An arginine on a helix is the landmark of this site on a type II toxin-antitoxin system RelE/ParE family toxin from Pseudomonadota. Around it lie the toxin's N-terminal strand and a second helix, and the binder facing them was a nanobody (VHH). Nothing here was measured: the structures were predicted, and every statement about binding was inferred from them.

Target sequence: MRRLVIEPPARADIKAIRAYSRRAFGSGAQQKYGALMRRAFVLLCADPERAGAQRREDLPRAPYVFHLRHARTRGAAPKTARHFIIFTFDEAALTVLRVLHDSMDVPQRLGDD

Starting nanobody: QVQLQESGGGLVQAGGSLRLSCAASGRNADPNSYAWFRQTPGKEREFVAAIYLDLDLTLYADSVKGRLTISRGNAKNTVSLQMNVLKPDDTAVYYCAADRPGRSSKYDYWGQGTQVTVSS

Structure prediction before any mutation:
Amino acid sequence: MRRLVIEPPARADIKAIRAYSRRAFGSGAQQKYGALMRRAFVLLCADPERAGAQRREDLPRAPYVFHLRHARTRGAAPKTARHFIIFTFDEAALTVLRVLHDSMDVPQRLGDD
Amino acid sequence: QVQLQESGGGLVQAGGSLRLSCAASGRNADPNSYAWFRQTPGKEREFVAAIYLDLDLTLYADSVKGRLTISRGNAKNTVSLQMNVLKPDDTAVYYCAADRPGRSSKYDYWGQGTQVTVSS
């Protein structure tokens, strides 16, 4: 299992998602969505090329994208999963670059650095 | 500039419990994340657990899931590893590692390790 590396922009993304979930939907929803993200990180650290992970060669650095819908489990998962995990990996680590809402312009958000 | 000190290791019978602690000290000691690794002689260090304090996120290796728990310690700049239902295979030197704030994680800081021995 690879180590999970979370880049500073992705840390900010996750913090914003957590704060919004708590404000808009309460701590129960925040916890359920957090569990969904955690499950996605675990799945990707074990197998970064799993079903649902897609390499985006059209983006700078050719990262992989994985929509949180692919990490849902029956009964326990939030009804709506609305974020992509944008990542790279090697044999030692999975590196999360961003966690972006699926309505956002991914090319622009990756290029804003 | 950040120093890590592990404590709580020792000898325990199979099925027993131990609680490891890791304290960070030094100028600007305020790590955002900690990890525990373990190593047996002749093998590479093995990931055990990580905590991302600023994200309220924990991860575990499959071999320890459900038996070991990483959490915030009671003191500032500490984390703990609660180890339950210990097996002889858990015998190893346990290392605490931490990253620097604002850096992506290669765990720049490492403790000297604490021995855990689980007798059958």

Numbering is sequential along each chain, with no antibody scheme. At the start, the arginine, toxin R11, formed salt bridges with binder D54 in CDR2 and D99 in CDR3. Binder Y52 hydrogen-bonded to the backbone of toxin L4, and framework residue F37 lay against toxin R3. Each trial edited the reference, meaning the best design up to that point, and was compared with it.

## Trial 1: L55A/L59F

In CDR2, L55 sat against toxin I6, R11, I14 and K15, while L59 touched toxin L4. L55A/L59F was predicted to weaken binding greatly. No reliable complex emerged. Alanine probably left a hydrophobic gap, though the bulkier phenylalanine may share the blame.

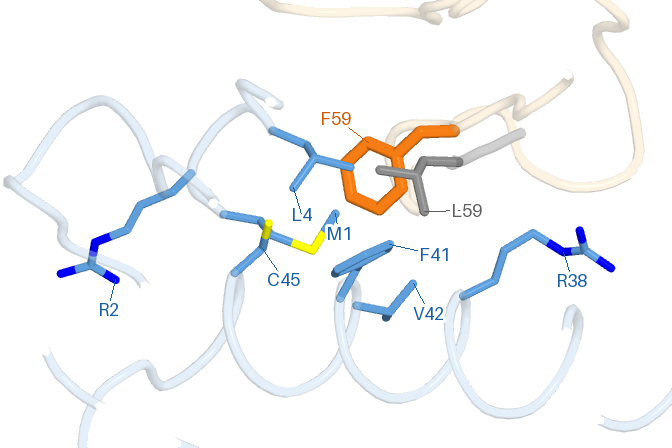
L59F near toxin L4, F41, V42 and C45, with the old side chain gray, the new one orange and target residues blue. Dashes in these pictures mark polar contacts in a single prediction; the text follows the consensus of the predictions, so the two can differ.

## Trial 2: D54Y/S104F

D54Y replaced the aspartate paired with toxin R11 and K15, and S104F a CDR3 serine resting on toxin E7. The variant was a poorer predicted binder. Y54 met toxin I6 and R11, and F104 met I6, P8 and R11, while binder L55 lost R11 and K15. The rings may have crowded the same patch.

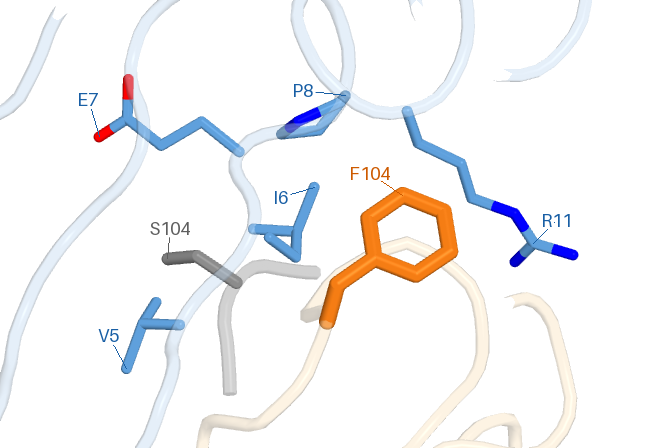
S104F beside toxin I6, E7, P8 and R11.

## Trial 3: S104R/S105L

These edits enlarged neighboring CDR3 serines, S104 against toxin E7 and S105 grazing toxin L4 and V5. Together they gave a much poorer predicted binder. Its placement was too uncertain to read contacts from, but the loop may lack room for long side chains beside the toxin's strand.

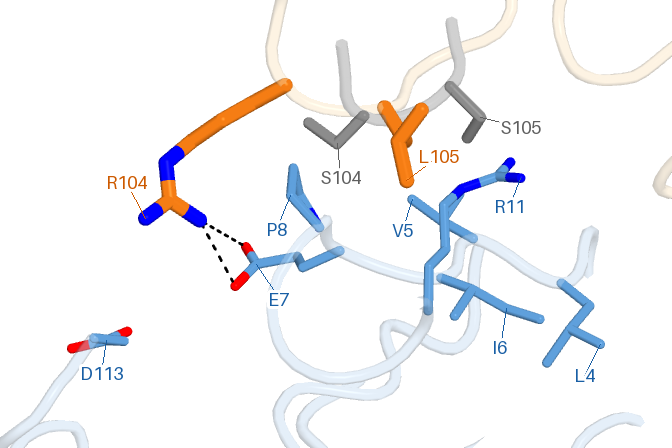
S104R and S105L with toxin L4, V5, I6, E7 and R11.

## Trial 4: D99T/S105Y

CDR3's D99 was paired with toxin R11, and S105 only brushed toxin L4 and V5. D99T/S105Y was predicted to weaken binding sharply, and the model settled on no dependable pose. The missing charge, the added bulk or both could have been responsible.

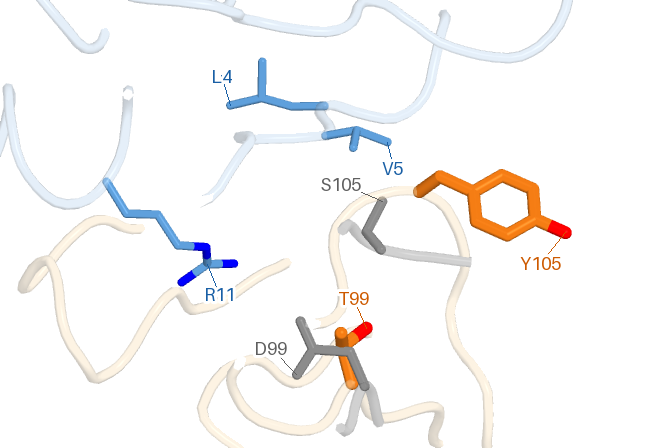
D99T and S105Y with toxin L4, V5 and R11.

## Trial 5: L55E/T58Y

L55E put an acid where leucine had touched toxin I6, R11, I14 and K15, and T58Y enlarged a CDR2 residue that just reached toxin R38. The result was a poorer predicted binder. E55 formed a salt bridge with R11 and Y58 hydrogen-bonded to R38, but binder D54 lost its bridges to R11 and K15. Adjacent acids probably competed, and glutamate covers a hydrophobic surface less well than leucine.

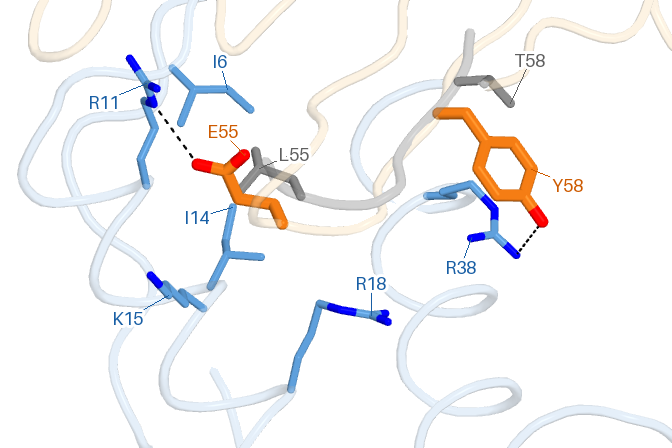
L55E and T58Y among toxin R11, I14, K15, R18 and R38.

## Trial 6: S104D/S105A

S104D/S105A returned to the serines lying against toxin E7 and at the edge of L4 and V5. The pair was predicted to weaken binding, even though D104 made a salt bridge with toxin R11 and A105 packed against V5. The contacts leave this unexplained, although an acid near toxin E7 could be unfavorable.

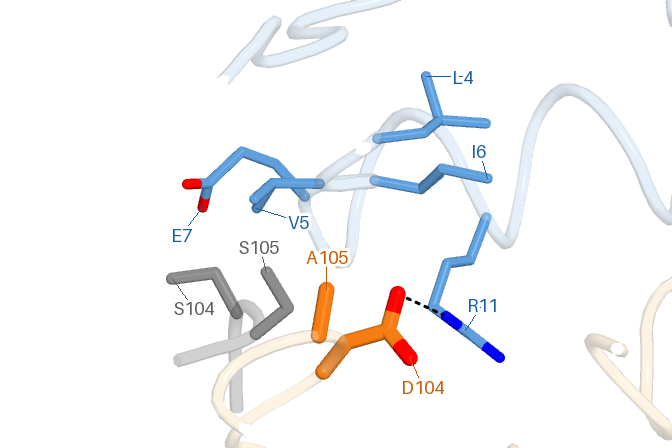
S104D and S105A with toxin V5, E7 and R11.

## Trial 7: L55Q/S104Y

Glutamine replaced the leucine against toxin I6, R11, I14 and K15, and tyrosine the serine against toxin E7. This was a far poorer predicted binder, with no trustworthy pose. As in earlier trials, losing hydrophobic character at 55 or adding bulk at 104 was a plausible cause.

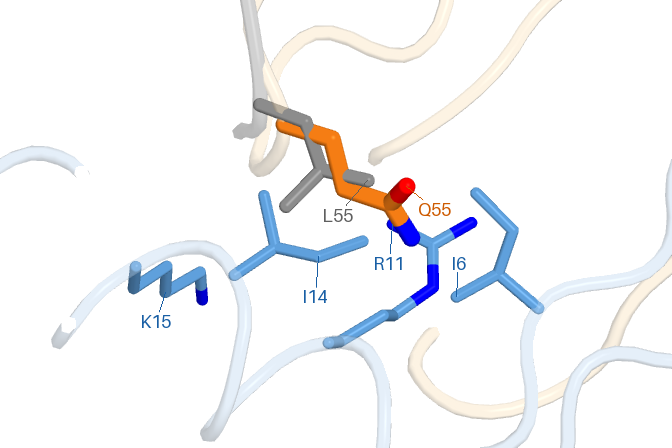
L55Q, laid onto the earlier design's pose, with toxin I6, R11, I14 and K15.

## Trial 8: K106R/D108A

Neither K106 nor D108, both in CDR3, had a consistent contact with the toxin. K106R/D108A was predicted to strengthen binding and became the reference. R106 lay against toxin V5 and hydrogen-bonded to T95, despite coming close to the positive R3, while A108 stayed clear. Arginine's reach may have helped, or removing the aspartate may have altered the loop.

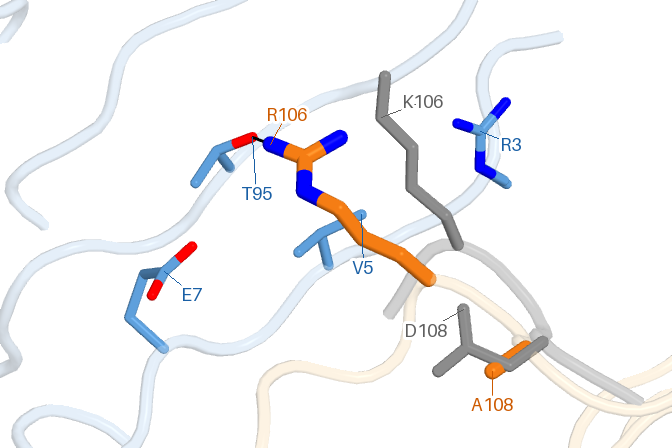
K106R and D108A with toxin R3, V5, E7 and T95.

## Trial 9: D54L/S105G

D54L removed the salt bridges to toxin R11 and K15, and S105G removed a side chain that skimmed toxin V5. The design was a better predicted binder, so both edits were carried forward.

The pose shifted, and L54 settled against toxin I14 and K15. Binder N32 took over from S33 in hydrogen-bonding to R11, framework F47 reached toxin R3, and the L55 backbone hydrogen-bonded to toxin R38. Leucine may suit this partly hydrophobic helix face better than aspartate or the larger tyrosine, and glycine may have let CDR3 fit the strand more closely.

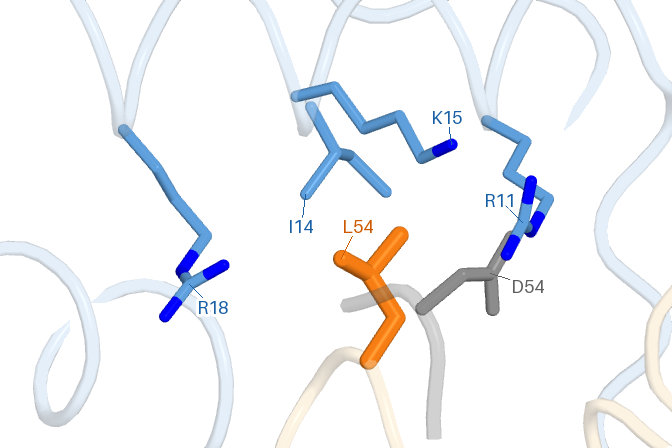
D54L with toxin R11, I14, K15 and R18.

## Trial 10: R106V/Y107S

In the new reference, R106 touched toxin V5 and formed a salt bridge with E7, while Y107 grazed toxin R3. R106V/Y107S left predicted binding about the same and was not kept. V106 hardly reached V5, S107 made no regular contact, and binder S104 lost a backbone hydrogen bond to toxin I6. New packing by binder L54 on toxin R11 and L59 on toxin R3 and L4 may have compensated.

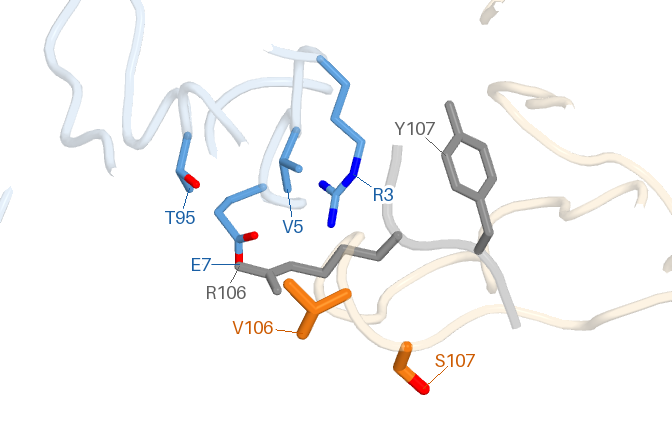
R106V and Y107S with toxin R3, V5, E7 and T95.

## Trial 11: N32T/R106S

CDR1's N32 hydrogen-bonded to toxin R11, and R106 engaged toxin V5 and E7. With N32T/R106S, predicted binding was essentially unchanged, and the reference stayed. T32 rested against R11, and S106 fell out of contact. Neither polar interaction seemed essential.

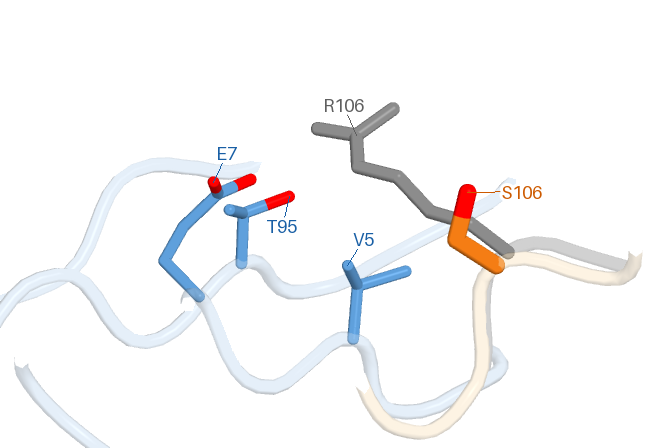
R106S with toxin V5, E7 and T95.

## Trial 12: L59F/G102D

L59 now lay against toxin V42, and CDR3's G102 lightly touched toxin P8 and R11. L59F/G102D made a far poorer predicted binder. F59 reached toxin M1, L4 and C45, but the pose moved, and binder F37 and F47 both left toxin R3. D102 found no partner. The ring may have pried the framework away, or the loop may have needed its glycine.

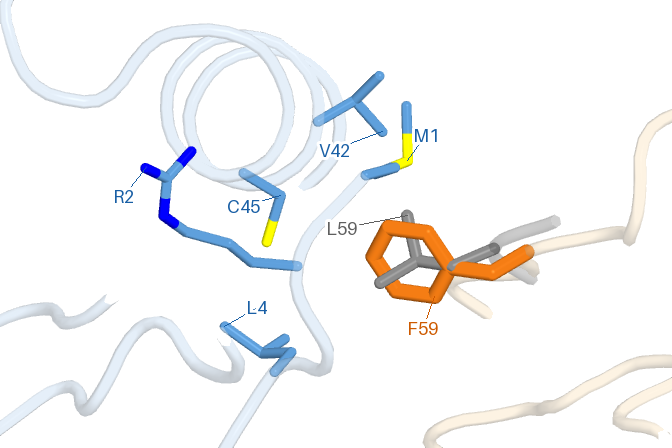
L59F with toxin M1, L4, V42 and C45.

## Trial 13: L53W/L57I

Within CDR2, L53 had no lasting toxin contact and L57 leaned on toxin R38. L53W/L57I was predicted to strengthen binding, and it became the reference. I57 touched toxin L4 and F41 as well as R38, and binder L55 traded toxin I6 for R18 and G34. The branched isoleucine may have fitted better between strand and helix. W53 made no steady contact, but could have helped shape the loop.

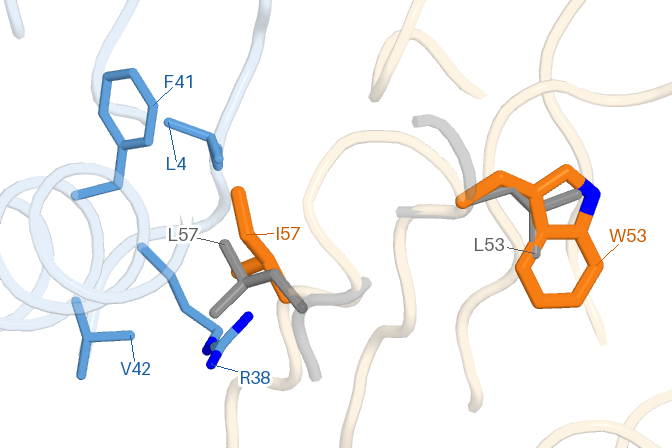
L53W and L57I with toxin L4, R38, F41 and V42.

## Trial 14: L55M/D56G

By now L55 was nestled among toxin I14, R18, G34, M37 and F41, while D56 only skirted toxin R38. L55M/D56G yielded a poorer predicted binder. M55 kept most of these neighbors and the backbone hydrogen bond to R38, so the contacts explain little. Methionine and glycine are both more flexible and may have loosened CDR2.

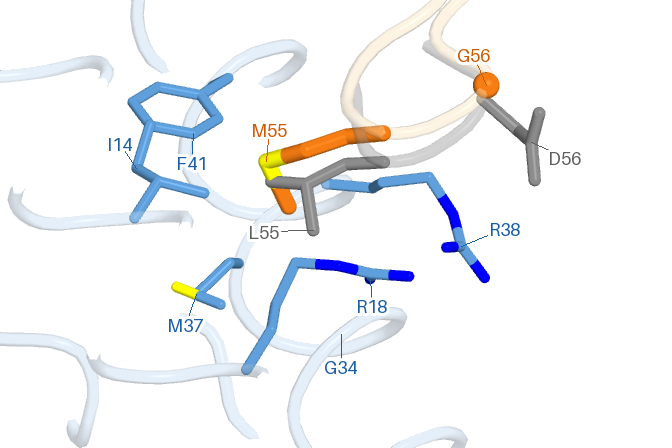
L55M and D56G among toxin I14, R18, G34, M37, R38 and F41.

## Trial 15: L59Q/G105Y

L59 packed among toxin M1, R3, L4, V42 and C45, and G105 lay just within reach of toxin L4 and V5. L59Q/G105Y was predicted to weaken binding substantially. Q59 hydrogen-bonded to the backbone of toxin R2 and L4 but gave up the hydrophobic cluster. Y105 contacted toxin R3 and V5, while binder S104 lost its backbone bond to toxin I6. The new polar contacts apparently could not repay the disrupted fit.

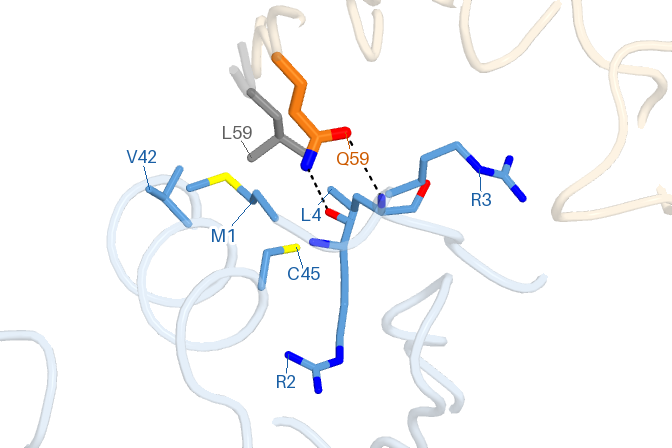
L59Q with toxin M1, R2, R3, L4, V42 and C45.

## Trial 16: R103M/G105D

CDR3's R103 had no persistent toxin contact, and G105 brushed toxin L4 and V5. A much poorer predicted binder resulted from R103M/G105D. M103 scarcely touched toxin R11, D105 made no stable contact, and binder S104 again came away from toxin I6. A side chain at 105 may have pushed the loop off the strand, though R103M could also have contributed.

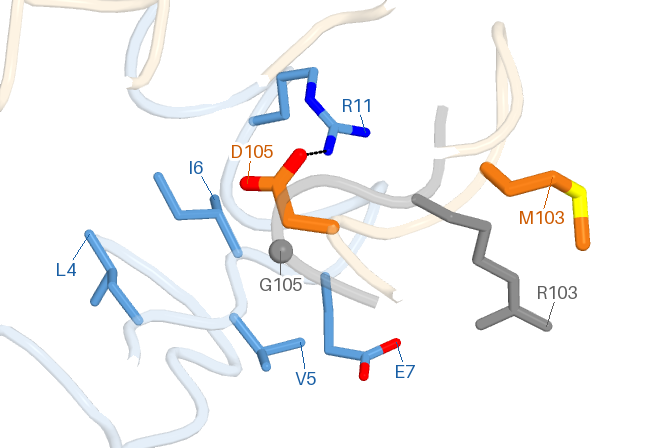
R103M and G105D with toxin L4, V5, I6 and R11.

## Trial 17: D56W/R106N

D56 sat at the fringe of toxin R38, and R106 contacted toxin V5 and E7. D56W/R106N made little difference to predicted binding and was not adopted. W56 likewise only grazed R38, and N106 lost touch with the toxin. Both positions appeared peripheral, which casts doubt on arginine's contacts as the source of the gain in trial 8.

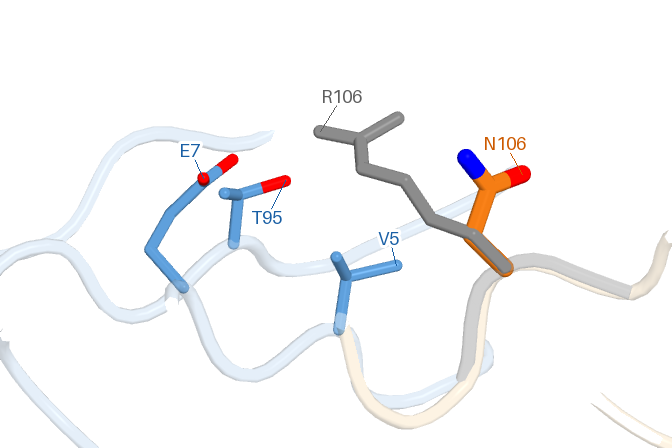
R106N with toxin V5, E7 and T95.

## What the predictions favor

The best design came from trial 13 and carried L53W/D54L/L57I/S105G/K106R/D108A. It was a far better predicted binder than the start, with a confidently modelled interface.

Final nanobody: QVQLQESGGGLVQAGGSLRLSCAASGRNADPNSYAWFRQTPGKEREFVAAIYWLLDITLYADSVKGRLTISRGNAKNTVSLQMNVLKPDDTAVYYCAADRPGRSGRYAYWGQGTQVTVSS

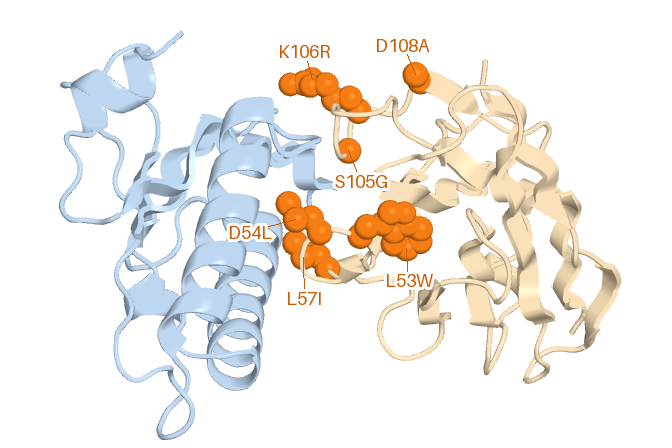
The whole final complex, with the target pale blue, the binder pale orange and side chains that differ from the start as orange spheres.

Edits always came in pairs, so preferences at single positions are inferences. Above all, the predictions favored medium-sized aliphatic side chains in CDR2, even beside the toxin's basic residues. Binder L54 covered toxin R11 and I14, L55 lay between the helices, I57 met toxin L4, R38 and F41, and L59 sat among toxin M1, L4, V42 and C45.

Along the toxin's strand, they favored a close backbone fit, with binder Y52 hydrogen-bonded to toxin L4, S104 to toxin I6, glycine at 105, and framework F37 and F47 against toxin R3. Binder position 106 accepted varied side chains, and 32 and 56 also tolerated change.

The predictions argued against replacing L55, putting aromatic or polar residues at 59, and adding bulk or charge at 104 and 105. New salt bridges to toxin R11 did not rescue designs carrying such changes.